Learning to design a minibinder for a STAS-like protein

The target is a STAS-like domain-containing protein from Coprobacillaceae, possibly just one domain of it.

Target sequence: MEIEIVQYAQGDTAVSYDEGKKCYAEIKKCLNKNERIILNFKDVNYVITAFLNPIIGDLIMENDENIMNRIEIENANNDILNKIKIVKDGALLKRNDLDEE

Starting binder sequence: SRSRDERFDEPLNIDLLSSEVSDEALARLNAIEYGYQRGRDLRRIIDRLRRVERDYPDEISDEARRAIRRAIRFLEREIAAQ

Modelled complex:
Amino acid sequence: MEIEIVQYAQGDTAVSYDEGKKCYAEIKKCLNKNERIILNFKDVNYVITAFLNPIIGDLIMENDENIMNRIEIENANNDILNKIKIVKDGALLKRNDLDEE
Amino acid sequence: SRSRDERFDEPLNIDLLSSEVSDEALARLNAIEYGYQRGRDLRRIIDRLRRVERDYPDEISDEARRAIRRAIRFLEREIAAQ
């Protein structure tokens, strides 16, 4: 299943938490179908972590730790890749903090 | 009225802090942003922000420290407005 991130963007920038939540809802349909998931960043130049949090963050928090093995990232520039890493690392930290909260 | 995700960006912008803190501190700050977006108790958010200053004293710039403190004051005002 290929998800075109630009469909959740304003022009070429993905900056909306609400659009991130809609994107994650679509990803959940693919998880139920046991499909590989491709996040395609073609034509997206800029994202913010607040957009990625409901996608990558909820994915990690709501599934087992290996869920990222089913996700491929395509056409992401270096800035976007760095933000994906920030969000992934933060979500893993928060997941490990559950017993302390 | 503004949503949480719109207002939190004003005092603490993860994108602008990426060059001001270590990778480890940045991941912790993003975990805090994620918790805020999910509706975590604001007093707990403040506590977590203070922990970043305490636990990463040599890994955050003076600018990042000021941004963290602005975020704390913003959240304190949000609590007082409840």

All the structures and outcomes here are model predictions, and none has been checked by experiment.

Does the binder lose or gain affinity with aspartate 5 to phenylalanine, tyrosine 34 to phenylalanine and arginine 40 to aspartate? It is predicted to gain, and this variant becomes the current lead. In a binder loop, Arg40 paired with the target's Glu101 but sat near the positive Lys94, whereas Asp40 forms a salt bridge with that lysine. On the binder's second helix, Phe34 gives up a hydrogen bond to the target's Asp58 but still lies against Asn53, Gly57, Met61 and Lys94. Loop position 5 leaves the target's Tyr17. Relieving charge repulsion plausibly helps, though the edits cannot be credited separately.

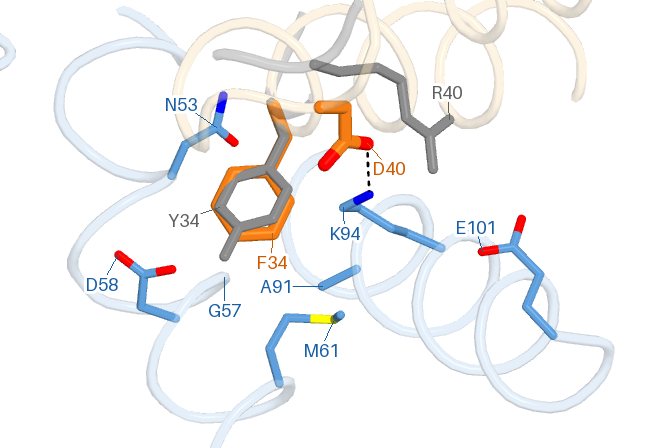
Tyrosine 34 to phenylalanine and arginine 40 to aspartate near the target's Asp58, Met61 and Lys94, with old side chains gray, new ones orange and target residues blue. The close-ups each come from a single predicted structure, whose polar contacts are dashed; a bond that most other predictions lack is treated as absent in the text.

Does arginine 28 to lysine strengthen or weaken the complex? It weakens it, in the model. From the second helix, Arg28 rests on the target's Leu93 and forms a salt bridge with Asp97. Lysine keeps the charge but loses the bridge and only grazes Leu93, suggesting that arginine's reach and broad tip matter.

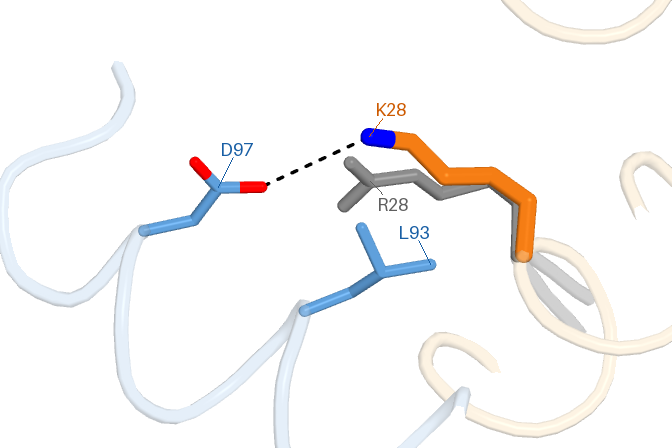
Arginine 28 to lysine, with the target's Leu93 and Asp97.

What's the effect of arginine 28 to glutamate on binding? Negative, by prediction. Glu28 still meets the target's Leu93, but an acid cannot form a salt bridge with Asp97. Both replacements lose that pairing, which is their likely shared cost.

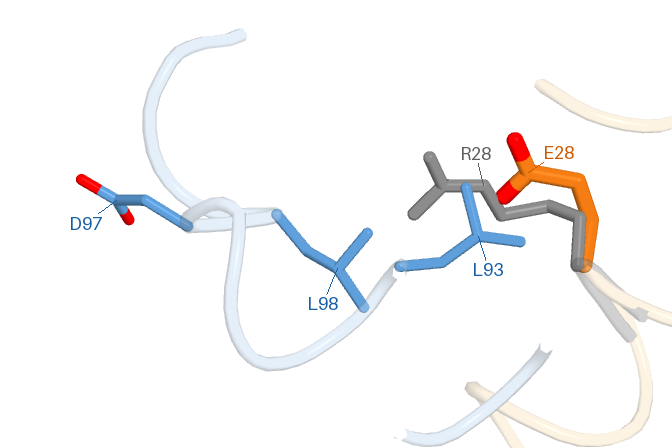
Arginine 28 to glutamate, with the target's Leu93, Asp97 and Leu98.

Would aspartate 15 to serine, glutamine 37 to glycine and arginine 38 to histidine compromise the binder's hold? Yes, severely, with no reliable bound arrangement predicted. In the current lead, first-helix Asp15 touches the target's Ile48 and pairs with Lys83. On the second helix, Gln37 hydrogen-bonds to the target's Tyr17 and Asn53, while Arg38 pairs with Asp58 and leans on Met61. Shortening all three probably strips away too much, and glycine may also loosen the helix.

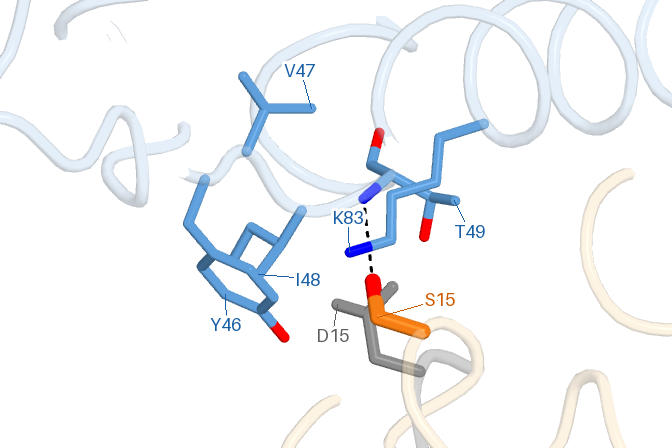
Aspartate 15 to serine, with the target's Ile48, Thr49 and Lys83.

Could you tell me whether affinity falls or rises with glutamate 10 to lysine, phenylalanine 34 to glutamine and arginine 38 to glutamine? The predicted affinity falls sharply. Both glutamines hydrogen-bond to the target's Asp58, but neither touches Met61, and the salt bridge from position 38 is gone. Loop position 10 makes no lasting contact either way. New hydrogen bonds appear to be a poor trade for nonpolar packing and a charge pair.

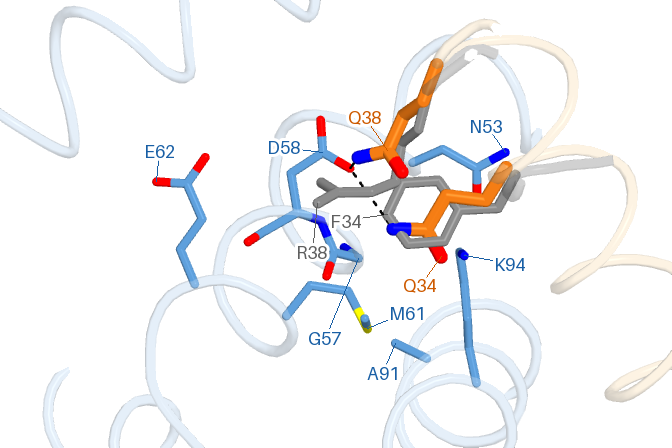
Phenylalanine 34 to glutamine and arginine 38 to glutamine, with the target's Gly57, Asp58 and Met61.

Do aspartate 15 to glutamate and glutamine 37 to isoleucine strengthen or weaken the complex? They are predicted to weaken it greatly, leaving its structure uncertain. Glutamate keeps the charge that suits the target's Lys83, but its extra length may fit badly beside Ile48. Isoleucine's side chain cannot replace glutamine's hydrogen bond to the target's Asn53. Either edit could be responsible.

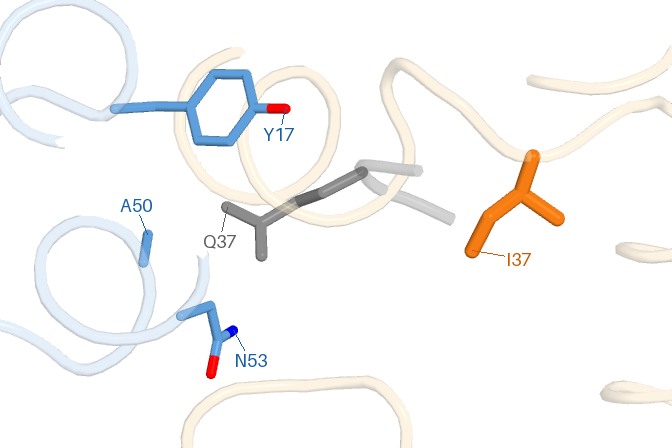
Glutamine 37 to isoleucine, overlaid on the current lead's pose, with the target's Tyr17, Ala50 and Asn53.

How do glutamate 10 to alanine, phenylalanine 34 to lysine and arginine 38 to isoleucine affect binding? Very negatively, in a prediction that cannot place the binder with confidence. Glu10 has no regular target partner to lose. Lysine, however, replaces a ring with a positive charge near the target's Lys94, and isoleucine cannot pair with Asp58, so these edits are the likelier causes.

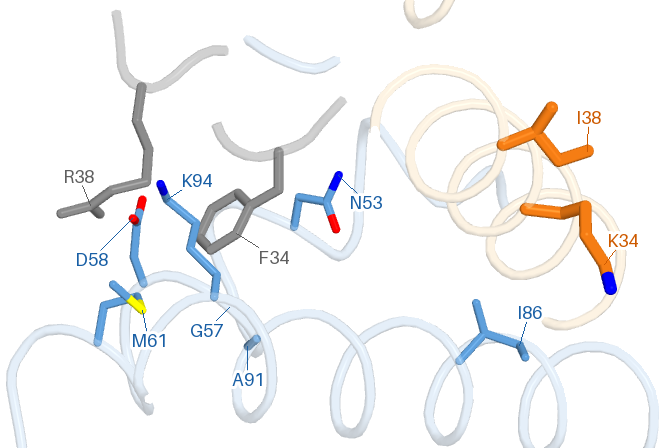
Phenylalanine 34 to lysine and arginine 38 to isoleucine, overlaid on the current lead's pose, with the target's Asp58, Met61 and Lys94.

Would leucine 26 to proline loosen the binder's grip? Yes, the modelled grip loosens. Both residues touch the target's Ile86, but the binder shifts position. Proline lacks the backbone hydrogen that helices use for bonding, so it may distort the second helix, which carries much of the interface.

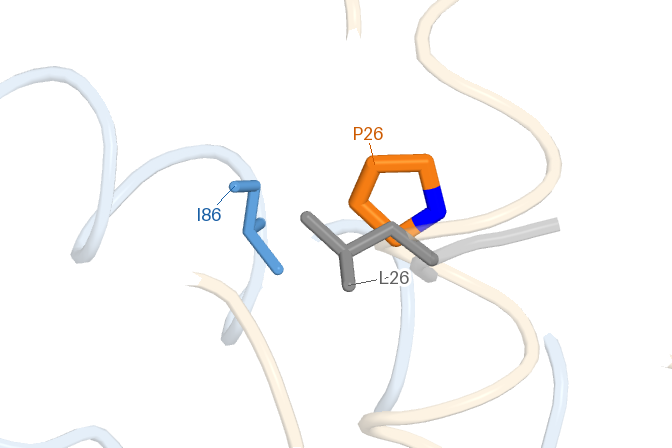
Leucine 26 to proline, with the target's Ile86.

Is affinity lost or gained with arginine 28 to valine, phenylalanine 34 to threonine and arginine 44 to tyrosine? Much is predicted to be lost, and no dependable complex emerges. The edits remove the charges that pair Arg28 with the target's Asp97 and third-helix Arg44 with its Glu101. Threonine is also probably too small to cover the target's surface from Asn53 to Met61 as phenylalanine does.

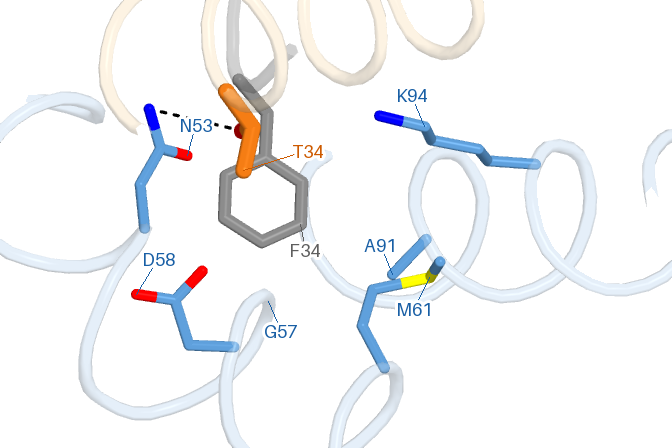
Phenylalanine 34 to threonine, with the target's Asn53, Gly57 and Met61.

Do serine 18 to glutamate and aspartate 55 to arginine strengthen or weaken the complex? They strengthen the modelled complex, and this variant becomes the current lead. Ser18, on the first helix, has no stable target contact, but Glu18 joins the binder's Asp15 in pairing with the target's Lys83. Asp15 also gains a hydrogen bond to the target's Thr49, while the binder's Asn30 loses one. Position 55, on the third helix, stays out of contact. The new salt bridge is the likeliest explanation, although it is not tested alone.

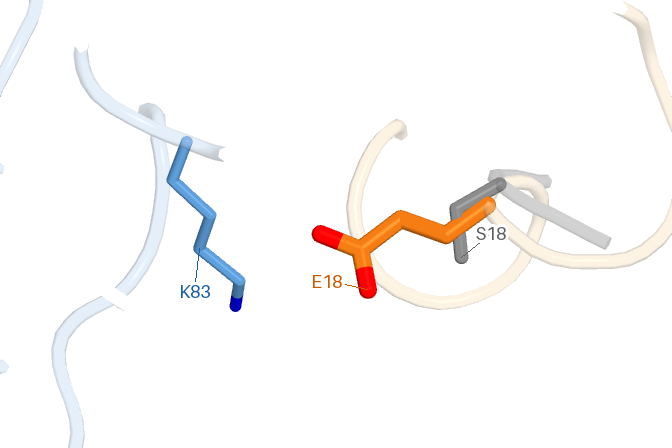
Serine 18 to glutamate, with the target's Lys83.

What do phenylalanine 34 to glutamate, arginine 51 to glutamine and arginine 55 to glutamate do to binding? The predicted effect is strongly negative, with no convincing placement of the binder. On the third helix, Arg51 only brushes the target's Glu100 and Arg55 has no steady partner. Suspicion falls mainly on Glu34, which would put an acid near the target's Asp58 and sacrifice the ring's packing.

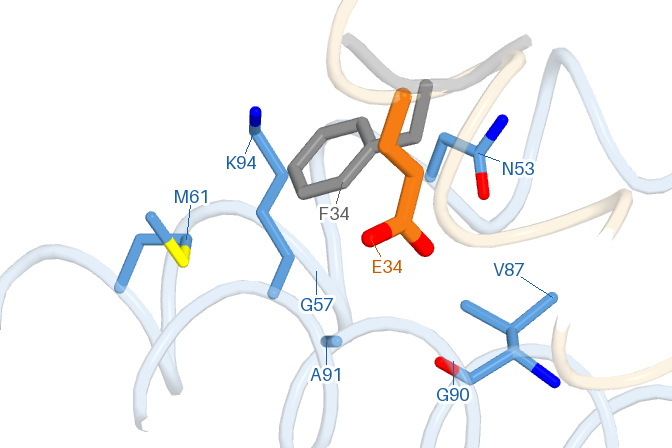
Phenylalanine 34 to glutamate, overlaid on the current lead's pose, with the target's Gly57, Met61 and Lys94.

Would phenylalanine 8 to leucine, leucine 26 to methionine and arginine 38 to asparagine compromise the hold? Yes, the predicted hold is much weaker. Loop position 8 stays clear of the target, and Met26 meets the target's Ile86 as leucine does. Short, neutral Asn38 hardly reaches the target's Asp58 and loses Met61. That is the clearest loss, though Arg38 is never edited alone.

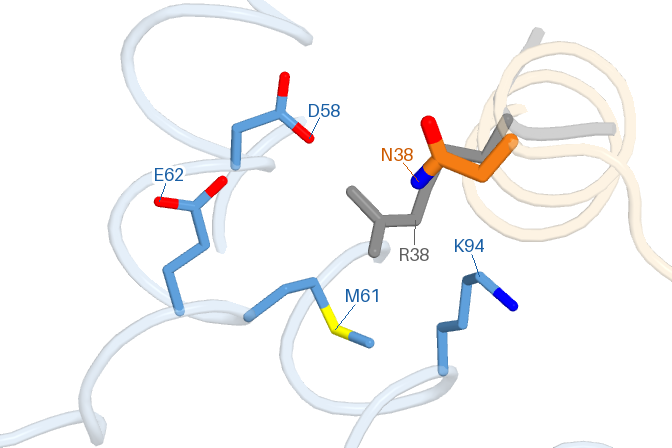
Arginine 38 to asparagine, with the target's Asp58, Met61 and Lys94.

Can you tell me whether arginine 48 to glutamine loses or gains affinity? It gains predicted affinity, and this variant becomes the current lead. Arg48, on the third helix, sits close to the target's positive Lys94. Neutral Gln48 makes no lasting target contact, so the benefit probably comes from removing repulsion.

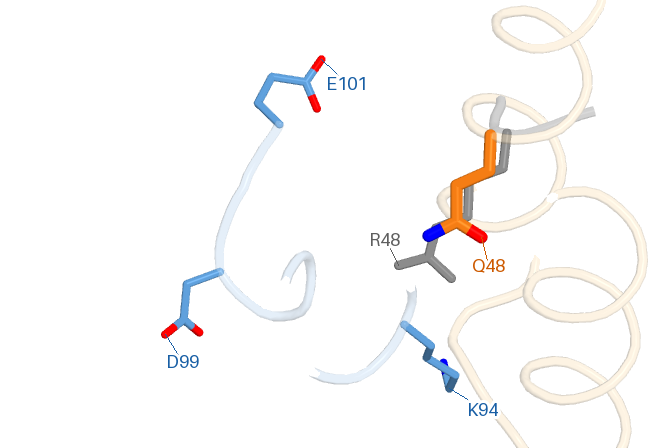
Arginine 48 to glutamine, with the target's Lys94, Asp99 and Glu101.

Do serine 19 to asparagine, aspartate 23 to proline and asparagine 30 to alanine strengthen or weaken the complex? They weaken it, according to the model. On the second helix, Ala30 trades a hydrogen bond to the target's Asn53 for contact with Ile86, while Pro23 loses aspartate's contact with that isoleucine. Position 19, on the first helix, engages nothing on the target. Either loss could matter.

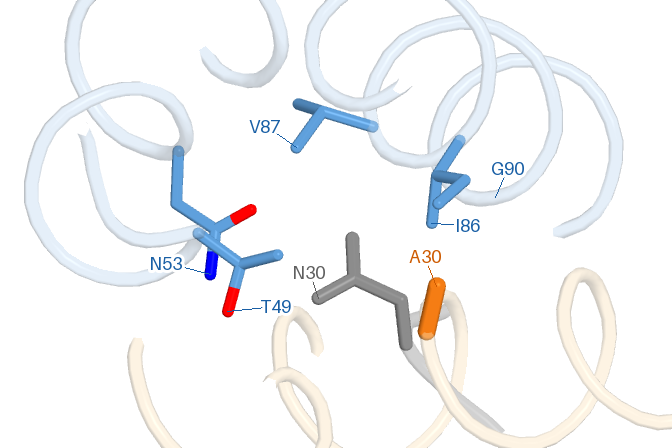
Asparagine 30 to alanine, with the target's Thr49, Asn53 and Ile86.

What's the effect of alanine 27 to aspartate, asparagine 30 to glutamine and glutamine 37 to glutamate? Strongly negative, with the predicted binding mode left in doubt. The binder's Ala27 rests against the target's Asp89, where another acid would probably be repelled. The other edits alter the length or charge of residues that hydrogen-bond to the target's Asn53, so all three are plausible contributors.

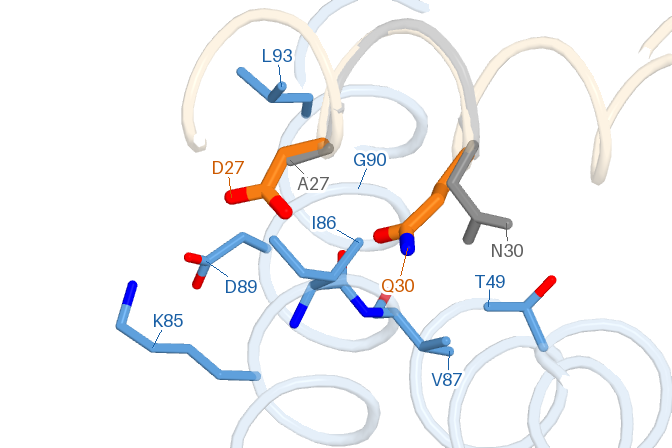
Asparagine 30 to glutamine and alanine 27 to aspartate, overlaid on the current lead's pose, with the target's Thr49, Ile86 and Asp89.

Would aspartate 9 to serine compromise the binder's hold? Yes, the computed hold weakens. Neither residue at this loop position makes steady contact with the target, and the binder's Asn30 even gains contacts with the target's Thr49 and Ile86. The contacts do not explain this result.

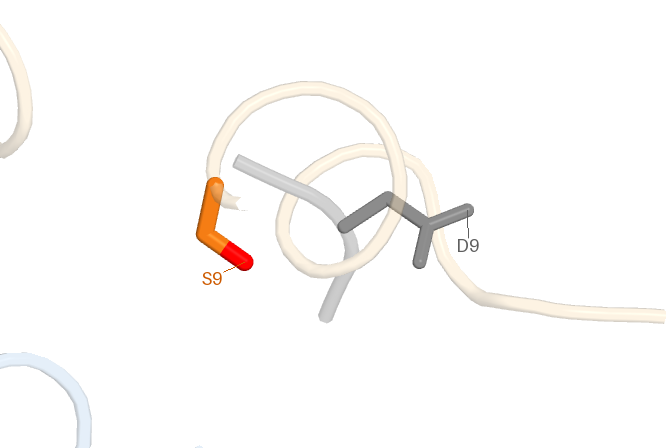
Aspartate 9 to serine, with the earlier binder overlaid on the variant's pose and no target residue near enough to show.

Does affinity drop or climb with alanine 25 to isoleucine and asparagine 30 to alanine? It is predicted to drop. Position 25, on the second helix, stays off the target. Ala30 again swaps the hydrogen bond to the target's Asn53 for contact with Ile86, and the binder's Glu18 loses its salt bridge to the target's Lys83. These polar losses may outweigh the added packing.

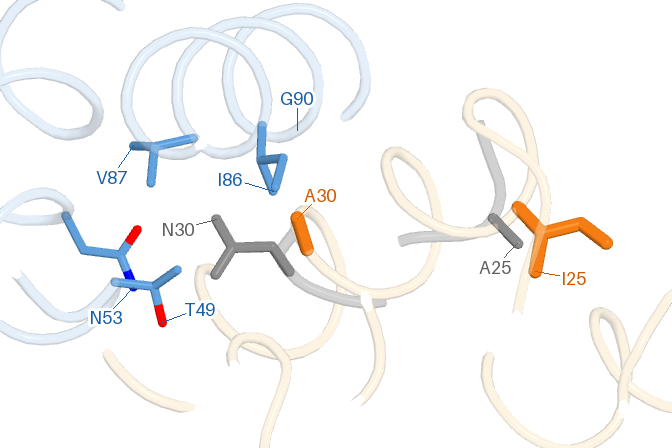
Asparagine 30 to alanine and alanine 25 to isoleucine, with the target's Thr49, Asn53 and Ile86.

Does asparagine 30 to alanine on its own strengthen or weaken the complex? It weakens the predicted complex, showing that this edit is unfavorable without any companions. Ala30 touches the target's Ile86 but cannot hydrogen-bond to Asn53, and the binder's Asp15 and Glu18 lose their respective bonds to the target's Thr49 and Lys83. The Asn53 bond is missing from every Ala30 variant, which suggests that it helps seat the binder.

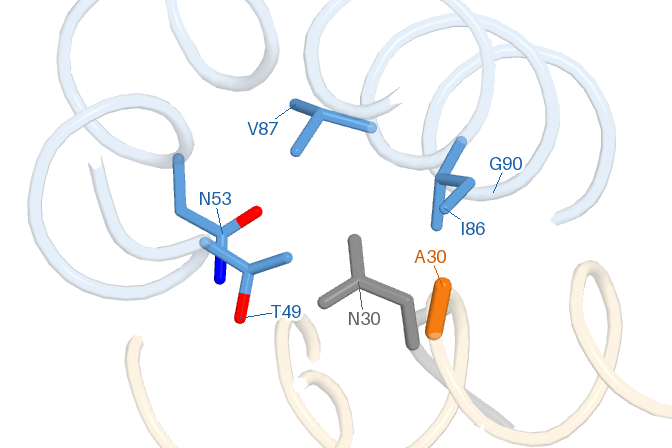
Asparagine 30 to alanine, with the target's Asn53, Ile86 and Val87.

The best design is therefore the current lead, which carries Phe5, Glu18, Phe34, Asp40, Gln48 and Arg55. It is predicted to bind far better than the starting design, with a confidently modelled interface.

Its sequence: SRSRFERFDEPLNIDLLESEVSDEALARLNAIEFGYQRGDDLRRIIDQLRRVERRYPDEISDEARRAIRRAIRFLEREIAAQ

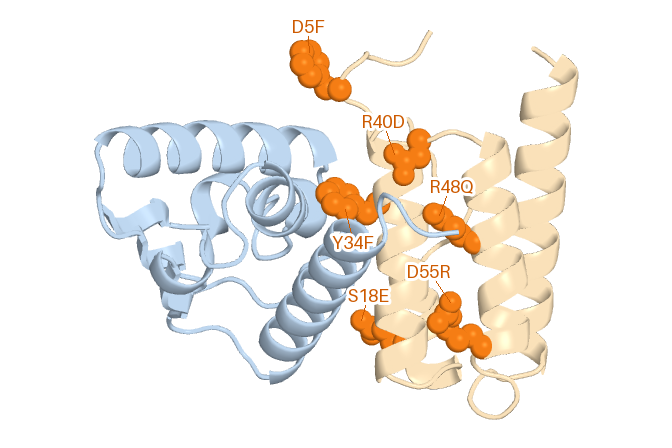
The whole final complex, with the target pale blue, the binder pale orange and side chains that differ from the start as orange spheres.

So what does this target want? The predictions favor a second helix with an aromatic ring at 34 lying across the target's Gly57 and Met61, and with Asn30 and Gln37 hydrogen-bonding to its Asn53. They favor a helix-friendly nonpolar residue at 26 against the target's Ile86, a small neutral one at 27 beside Asp89, and long, positive arginines at 28, by Leu93 and Asp97, and at 38, by Asp58 and Met61. Around the target's lysines they favor acids, at binder positions 15 and 18 for Lys83 and at 40 for Lys94, along with a neutral residue at 48. The evidence is most direct at positions 26, 28, 30 and 48, which are edited singly, while the other preferences are inferred from combined edits.

The same predictions argue against like charges near the target's Lys94, Asp58 or Asp89, proline at binder position 26, polar or charged substitutes for the ring at 34, and giving up the hydrogen bonds to the target's Asn53 for nonpolar contact.